# Shaping a minibinder against a Bacteroidaceae glycosyl transferase domain

A cysteine, flanked by a glutamine and an aspartate, sits in a loop between the helical surfaces of this binding site. The target is a glycosyl transferase family 28 C-terminal domain-containing protein from Bacteroidaceae, and the binder is a 73-residue, four-helix miniprotein. All structures and outcomes here are computed, and none has been tested experimentally.

Target sequence: MIFVTVGTQPNGFLRCLKEVENLIDTYGITEEVVAQIGYTNFLTDKFTTIPFTGENEFKEYIKKASVIITHAGSGAIFSSIKLGKRIIAMARLHDFNEMADNHQTELVKKLSDGGYIIDGTYSLVDAWPKLEKFVPRANDFQCDIVPVLDKYMSDLMK

Starting binder: SNDGWKFIIYFVLQEAFDNSDDVDPFDVIDKLKDFGLSMSDDEEKAIIILTKFLNQFDDVDDIYKELKKILFN

A model of the two together, with the target as the first chain:
């Protein structure tokens, strides 16, 4: 099952869902697709849509998924990385009135450069073939904040 | 480079402060653990201190600026 999530921001994420339709048509995808669409006003006969989930149901969709296609929200991204999923992320863009700024592009670029996700911000069709070579990177998020915060706070007190 | 822990902290705190004027540090810790951040007890305390420090700012844009300075400077 392919799980799609566009998050729950009030302005929706129509571009992502249209790109999922194009992806299905382009590659003839027959695997079940389930999309959490939030506030997005969208109708399709190509895949199942759900507006919202509870936290436990959301995690179960991620756990069941063979591939995650997601907006670049921290919950969807890091929950999917933790479970070793193959992930295509589409950053919301200010120029498309999808978000107030472009800081999702920074997250997607950094995680893509690190090999954690595939960047699909501008095209899911172009991102999809990259799944063949993608090896889910082990979750190795080891915190090292103590010396960083100690230095910063010490500098403030001088 | 091993900057993944910085990005997880940055984006969890950014989203928390997007949604509340008074962020509960224990909710932040729970979310970070849930997303797979490995933390010692001292690191949890440091994140609690960081969150309380950021709660002192009135403007969320100042919070983001200072958080970037702490993690990526």
């Amino acid at each position: 099952m392919i799980f799609v999530t566009v998050g729950t921001q009030p302005n929706g994420f129509l571009r992502c869902l249209k790109e999922v339709e194009n992806l299905i048509d382009t590659y003839g995808i027959t695997e079940e697709v389930v999309a959490q669409i939030g506030y997005t006003n969208f109708l399709t006969d190509k895949f199942t849509t759900i507006p919202f989930t509870g936290e436990n149901e959301f995690k179960e969709y991620i756990k069941k998924a063979s591939v995650i296609i997601t907006h670049a929200g921290s919950g969807a991204i890091f929950s999917s990385i933790k479970l070793g999923k193959r992930i295509i992320a589409m950053a919301r863009l200010h120029d498309f009135n999808e978000m107030a700024d472009n800081h999702q592009t920074e997250l997607v670029k950094k995680l893509s450069d690190g090999g954690y996700i595939i960047d699909g911000t501008y095209s899911l069709v172009d991102a999809w073939p990259k799944l063949e070579k993608f090896v889910p990177r082990a979750n190795d998020f080891q915190c090292d904040i103590v010396p960083v915060l100690d230095k910063y706070m010490s500098d403030l007190m001088k | 480079s091993n900057d993944g822990w910085k990005f997880i902290i940055y984006f969890v705190l950014q989203e928390a402060f997007d949604n509340s004027d008074d962020v509960d540090p224990f909710d932040v810790i729970d979310k970070l653990k849930d997303f797979g951040l490995s933390m010692s007890d001292d690191e949890e305390k440091a994140i609690i201190i960081l969150t309380k420090f950021l709660n002192q700012f009135d403007d969320v844009d100042d919070i983001y600026k200072e958080l970037k300075k702490i993690l990526f400077n």

Each design is built on the current lead, initially the starting binder, and its substitutions are kept only if it takes over that role. Target residues are marked as such; all others are the binder's.

## Helix 1 and the approach to helix 3

What happens with isoleucine in place of Phe7, glycine in place of both Leu37 and Asp42, and valine in place of Ile49? Phe7 rests on target Lys110 and Leu37 on target Phe141 and Cys143, while Asp42 and Ile49 graze the target. The result is a large predicted loss. Ile7 adds target Leu111, but Gly37 gives up most of the leucine's packing, and Ser38 loses its backbone hydrogen bond to target Phe141. A loosened binder loop may be responsible.

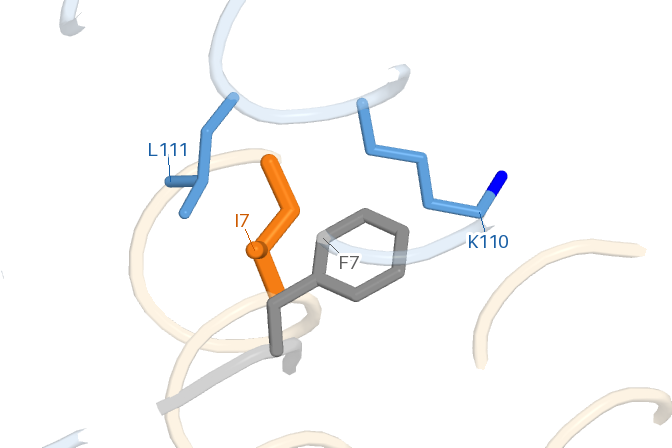
Isoleucine in place of Phe7 beside target Lys110 and Leu111, with the old side chain gray, the new one orange and target residues blue. Only one of the repeated predictions is pictured each time, with dashes for its possible hydrogen bonds; the description keeps to bonds found in a majority of the models.

Would lysine in place of Glu43 suit helix 3? The glutamate lies against target Cys143 and Ile145, close to the like charge of target Asp144. Predicted affinity falls sharply. The model cannot place this binder reliably, so there are no contacts to explain why an appealing charge reversal does poorly.

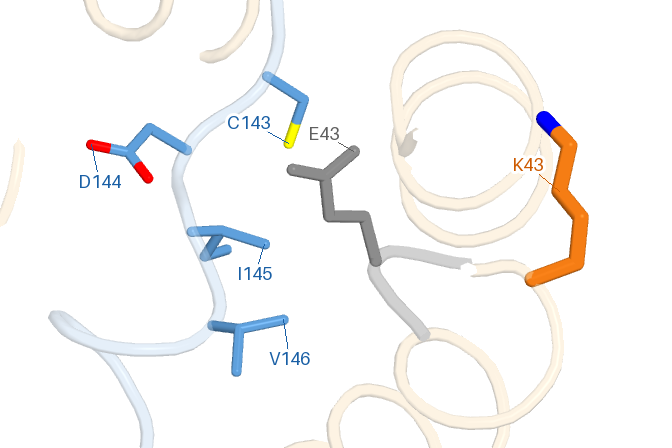
Lysine in place of Glu43, laid onto the earlier pose, near target Cys143, Asp144 and Ile145.

What does isoleucine in place of Phe7, the ring against target Lys110, do alone? It is predicted to be beneficial, and this design becomes the current lead. Ile7 touches both Lys110 and Leu111 of the target, suggesting that a branched aliphatic group fits this patch better. The earlier loss therefore probably came from its companions.

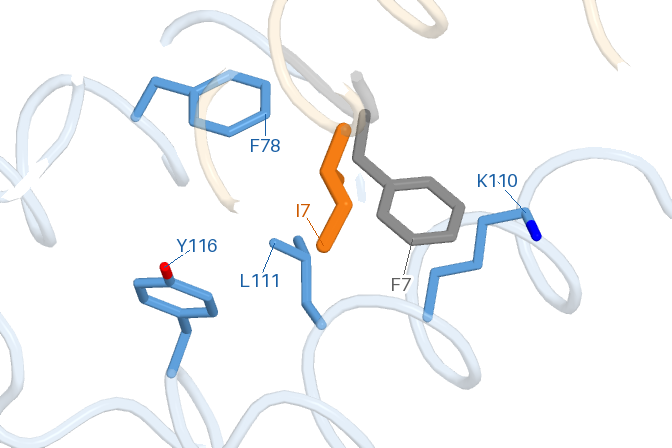
Isoleucine in place of Phe7 among target Phe78, Lys110, Leu111 and Tyr116.

How about arginine in place of Lys6, asparagine in place of Leu37, histidine in place of Glu43 and glycine in place of Ile49? Leu37 and Glu43 both contact target Cys143; the other two only brush the target. The combination is computed to be strongly unfavorable. The binder shifts, Arg6 forms a salt bridge with target Asp144, and Asn37 hydrogen-bonds to the backbone of target Asn139. These polar links apparently cannot replace the packing lost at positions 37 and 43.

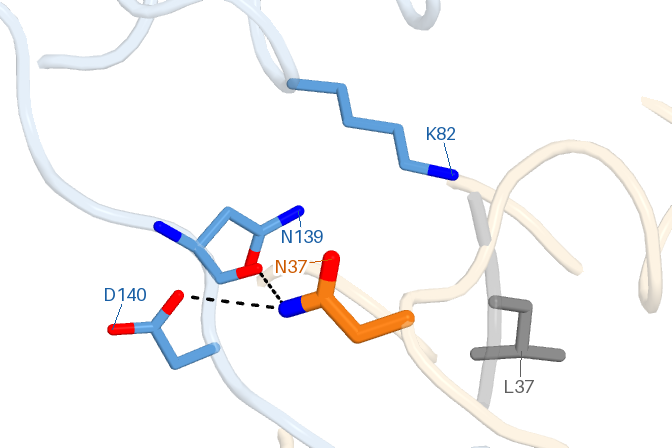
Asparagine in place of Leu37 near target Lys82, Asn139 and Asp140, with the old binder laid onto the new pose.

Can the binder take phenylalanine in place of Trp5, leucine in place of Ile9, arginine in place of Glu43 and asparagine in place of Glu66? Trp5 covers target Gln142 through Ile145 plus Val148, Ile9 and Glu43 lie by target Cys143, and Glu66 hydrogen-bonds to target Tyr152. Predicted affinity drops steeply, and no dependable arrangement emerges. The smaller ring and another positive charge at position 43 are both suspects.

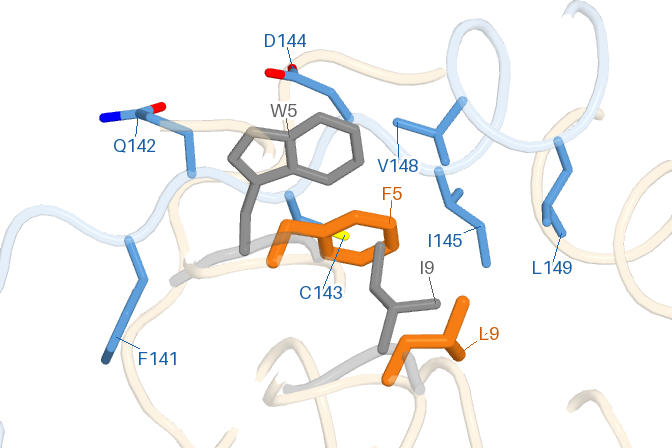
Phenylalanine in place of Trp5 and leucine in place of Ile9, near target Phe141 through Ile145.

What of isoleucine in place of Asp42, which just skims target Val146? This is predicted to be highly deleterious. Ile42 finds no lasting partner, and Ser38 and Glu43 lose packing against target Gln142 and Cys143, respectively. Aspartate often stabilizes the beginning of a helix, so its role may be structural.

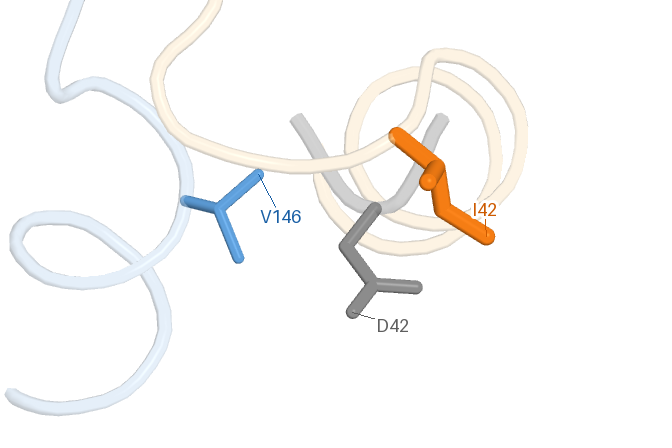
Isoleucine in place of Asp42 near target Val146.

## The flanking helices

Is there room for tryptophan in place of Gly4, with valine in place of Met39, leucine in place of Asp42 and isoleucine in place of Phe53? Gly4 makes a backbone hydrogen bond to target Tyr116, Met39 touches target Cys143, Asp42 is peripheral, and Phe53 meets target Tyr152 and Met153. The design underperforms in silico. Trp4 nestles among target Phe78, Ile81, Leu111 and Tyr116, but Ile53 loses target Met153 and Leu50 leaves target Leu149. Costs along helix 3 may outweigh the new packing.

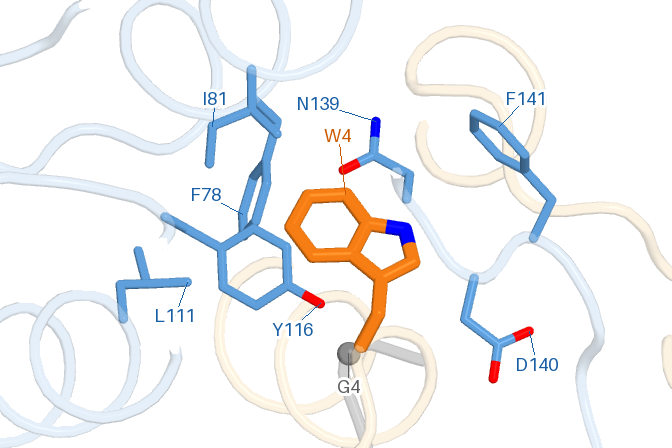
Tryptophan in place of Gly4 among target Phe78, Ile81, Leu111 and Tyr116.

What follows from proline in place of Ile7, glutamine in place of Glu15, and tryptophan in place of both Glu66 and Leu71? Ile7 contacts target Lys110 and Leu111, the glutamates hydrogen-bond to target Ser74 and Tyr152, respectively, and Leu71 is marginal. A large predicted loss follows. Both tryptophans find packing, but the hydrogen bonds to target Tyr152 and the backbone of target Ser74 disappear. Proline, lacking an amide hydrogen, may also distort helix 1.

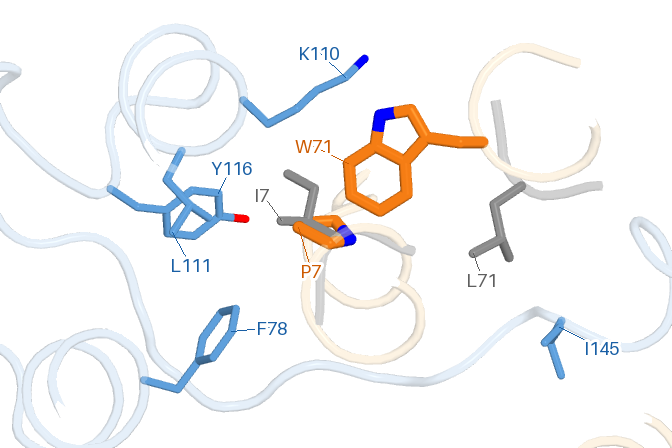
Proline in place of Ile7 and tryptophan in place of Leu71, with target Phe78, Lys110, Leu111 and Ile145.

How does the binder fare with lysine in place of Gln14, tyrosine in place of Phe35, aspartate in place of Glu43 and valine in place of Ile70? Gln14 hardly reaches the target, Phe35 lies on target Ser74, Gly75 and Phe78, Glu43 neighbors target Asp144, and Ile70 meets target Tyr152. Predicted affinity rises, and all four substitutions enter the current lead. Tyr35 keeps its packing and adds a hydrogen bond to the backbone of target Gly75. The shorter Asp43 still touches target Cys143 and Ile145 without crowding target Asp144. Either could help, but neither is tested alone.

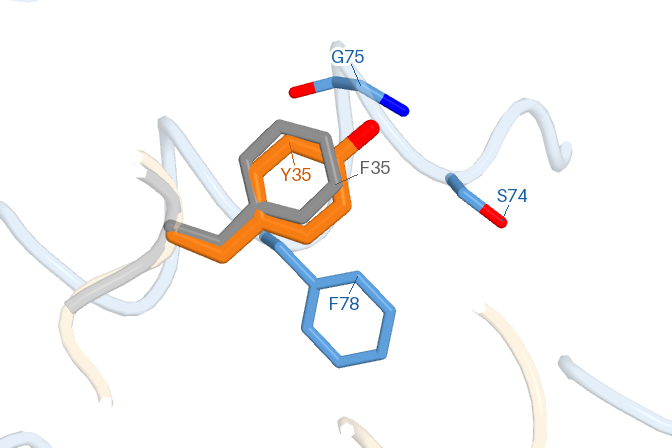
Tyrosine in place of Phe35 against target Ser74, Gly75 and Phe78.

What about tryptophan in place of Ser1, methionine in place of Lys6, phenylalanine in place of Leu50 and asparagine in place of Phe72? The first two have little or no target contact, whereas Leu50 rests on target Leu149 and Phe72 on target Lys110. The set is computed to be very unfavorable. Trp1 reaches target Lys110 as Asn72 lets it go, and Phe50 adds target Tyr152. Since Leu37 and Ile49 lose contacts, the extra bulk may unsettle the fit.

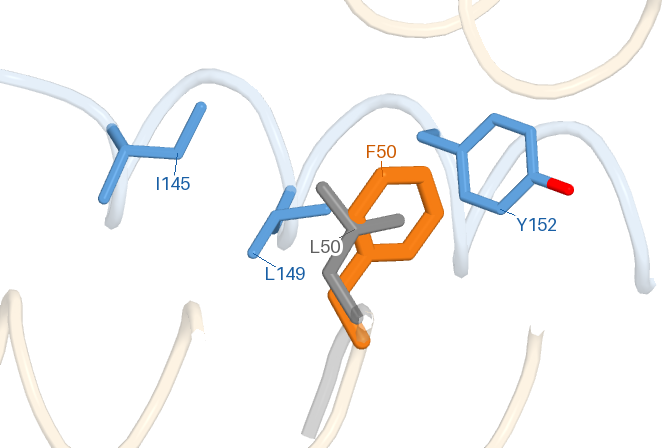
Phenylalanine in place of Leu50 near target Ile145, Leu149 and Tyr152.

## The cysteine loop and its surroundings

Could isoleucine serve in place of Ser38? The serine pairs backbone to backbone with target Phe141 and Cys143 and hydrogen-bonds to target Gln142. Predicted affinity plunges, and the binder's position becomes uncertain. A bulky, branched side chain with no hydroxyl plausibly disrupts this close pairing.

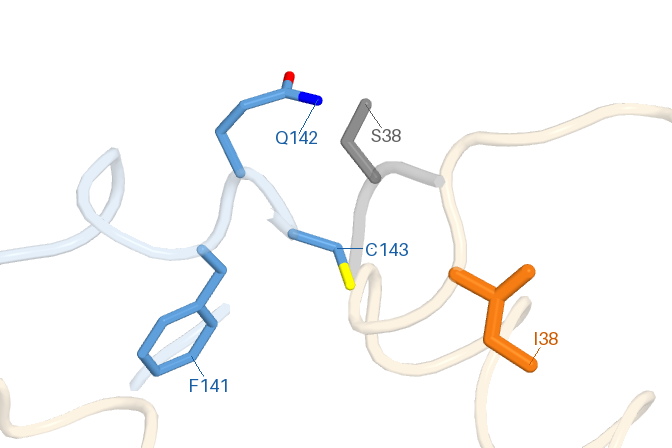
Isoleucine in place of Ser38, laid onto the earlier pose, beside target Phe141, Gln142 and Cys143.

What does a hydroxyl do when tyrosine stands in place of Phe11, which touches target Glu106, Leu107 and Lys110? It is predicted to be deleterious. Tyr11 hydrogen-bonds to the backbone of target Leu107 but loses the other two partners, and Tyr10 loses its hydrogen bond to target Glu106. The new bond seems to come at the expense of helix 1's seating.

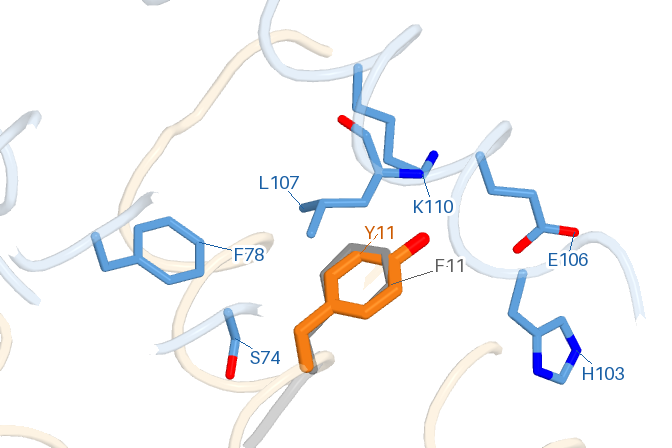
Tyrosine in place of Phe11 near target Glu106, Leu107 and Lys110.

How do glutamine in place of Trp5, methionine in place of Ile9, glutamate in place of Tyr35 and aspartate in place of Met39 work together? Trp5 spans the target's cysteine loop, Ile9 and Met39 sit by target Cys143, and Tyr35 lies on target Phe78. The predicted loss is severe, with no trustworthy placement. Trading so much nonpolar surface for polar groups is the likely cause.

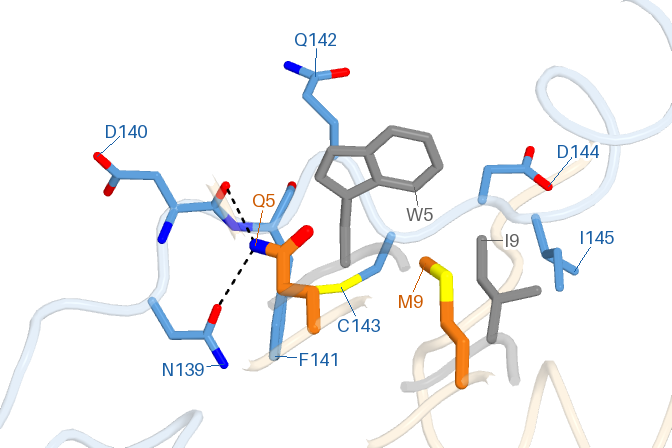
Glutamine in place of Trp5 and methionine in place of Ile9, near target Asn139 through Ile145.

What comes of lysine in place of Trp5, valine in place of Ile8, glutamine in place of Ser38 and leucine in place of Val70? Trp5 and Ser38 engage the cysteine loop, Ile8 contacts target Phe78 and Phe141, and Val70 meets target Tyr152. This design badly underperforms in silico. Val8 and Leu70 keep their partners and Gln38 preserves the backbone pairing, but Lys5 reaches only target Gln142 and Cys143. That points to the missing indole, without proving it.

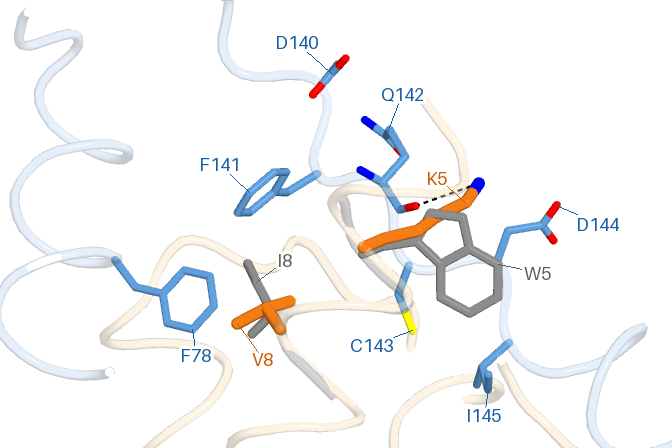
Lysine in place of Trp5 and valine in place of Ile8, with target Phe78 and Phe141 through Ile145.

Would tyrosine do in place of Trp5, alongside threonine in place of Asn2 and leucine in place of both Ile49 and Phe53? Trp5 stretches from target Phe141 to Val148, Asn2 makes glancing contacts, Ile49 touches target Leu149, and Phe53 meets target Tyr152, Met153 and Leu156. Predicted affinity falls. Tyr5 hydrogen-bonds to the backbone of target Asp144 but misses both ends of the tryptophan's patch, and Leu53 only grazes target Tyr152. Both positions appear to reward breadth.

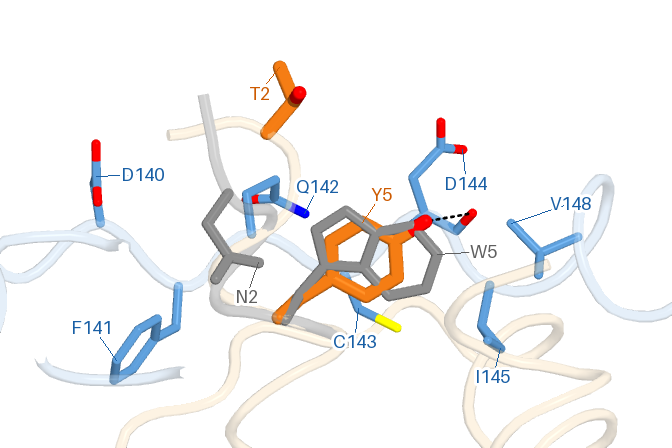
Tyrosine in place of Trp5 and threonine in place of Asn2, near target Asp140 through Ile145 and Val148.

How does isoleucine in place of Asp42, still at the fringe of target Val146, behave now that Asp43 is its neighbor? Again it is computed to be strongly unfavorable. Ile42 has no stable target contact, while Trp5 and Tyr10 lose contacts farther away. Local contacts do not explain the size of the loss.

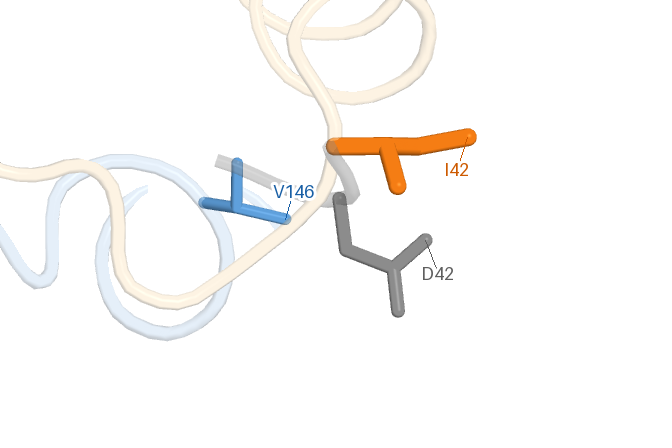
Isoleucine in place of Asp42 beside target Val146.

## Helix 2 and the target's Phe78

What is the effect of glutamine in place of Lys14, glutamate in place of Lys68, and isoleucine in place of both Tyr35 and Val70? Lys14 is peripheral, Lys68 forms a salt bridge with target Glu106, Tyr35 hydrogen-bonds to target Gly75, and Val70 touches target Tyr152. The outcome is a predicted loss. Ile35 retains only target Phe78, and Glu68 pairs with target Lys110 while facing the like charge of target Glu106. Either change could contribute.

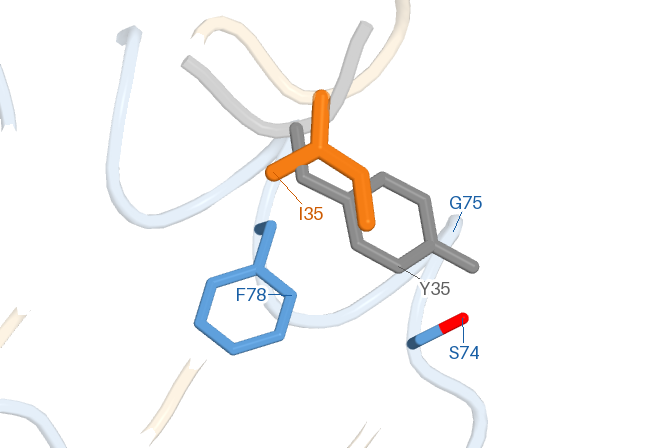
Isoleucine in place of Tyr35 near target Ser74, Gly75 and Phe78.

What happens with phenylalanine in place of both Asn2 and Tyr35, threonine in place of Ile7 and tyrosine in place of Leu37? Asn2 skims the target, Tyr35 covers target Ser74, Gly75 and Phe78, Ile7 meets target Lys110 and Leu111, and Leu37 rests on target Phe141 and Cys143. Predicted affinity falls steeply. Phe2 gains packing and Tyr37 keeps the leucine's partners, but Thr7 makes only faint contact and Phe35 cannot hydrogen-bond to target Gly75. Undoing features of the current lead probably contributes.

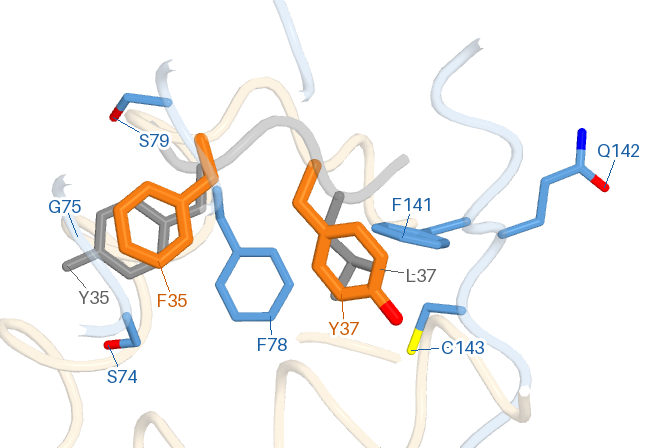
Phenylalanine in place of Tyr35 and tyrosine in place of Leu37, with target Gly75, Phe78, Phe141 and Cys143.

## What the target asks of a binder

The best design carries Ile7, Lys14, Tyr35, Asp43 and Val70. It far outperforms the starting binder in silico, and its interface is modelled with confidence.

Final binder: SNDGWKIIIYFVLKEAFDNSDDVDPFDVIDKLKDYGLSMSDDDEKAIIILTKFLNQFDDVDDIYKELKKVLFN

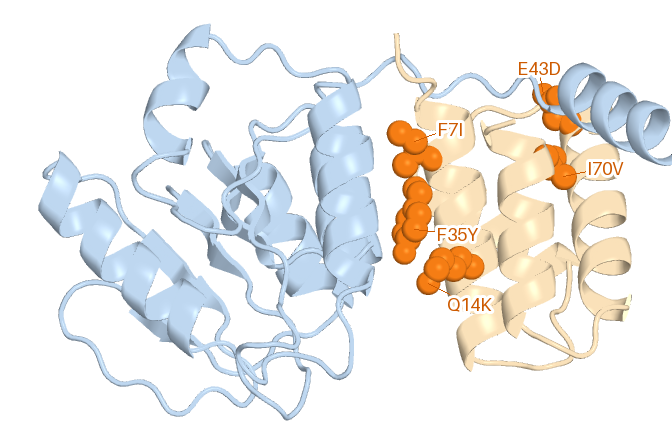
The final complex, with the target pale blue, the binder pale orange and side chains that differ from the start as orange spheres.

The predictions favor a close hold on the target's Phe141 to Ile145 stretch: a broad tryptophan at binder position 5, a small serine at 38 for backbone pairing, and nonpolar Leu37 and Met39 alongside. Helix 1 does best with isoleucine at 7, against target Lys110 and Leu111, and phenylalanine at 11. Tyrosine at 35 supplies both packing on target Phe78 and a hydrogen bond to target Gly75, while Leu50 and Phe53 cover the nonpolar face around target Leu149 and Tyr152. Aspartates suit positions 42 and 43.

The predictions argue against lysine at 43, isoleucine at 38 or 42, and tyrosine at 11, each unfavorable alone. Evidence from combined substitutions is less certain, but it discourages shrinking the rings at 5, 35 and 53, or adding contacts at the cost of the existing fit.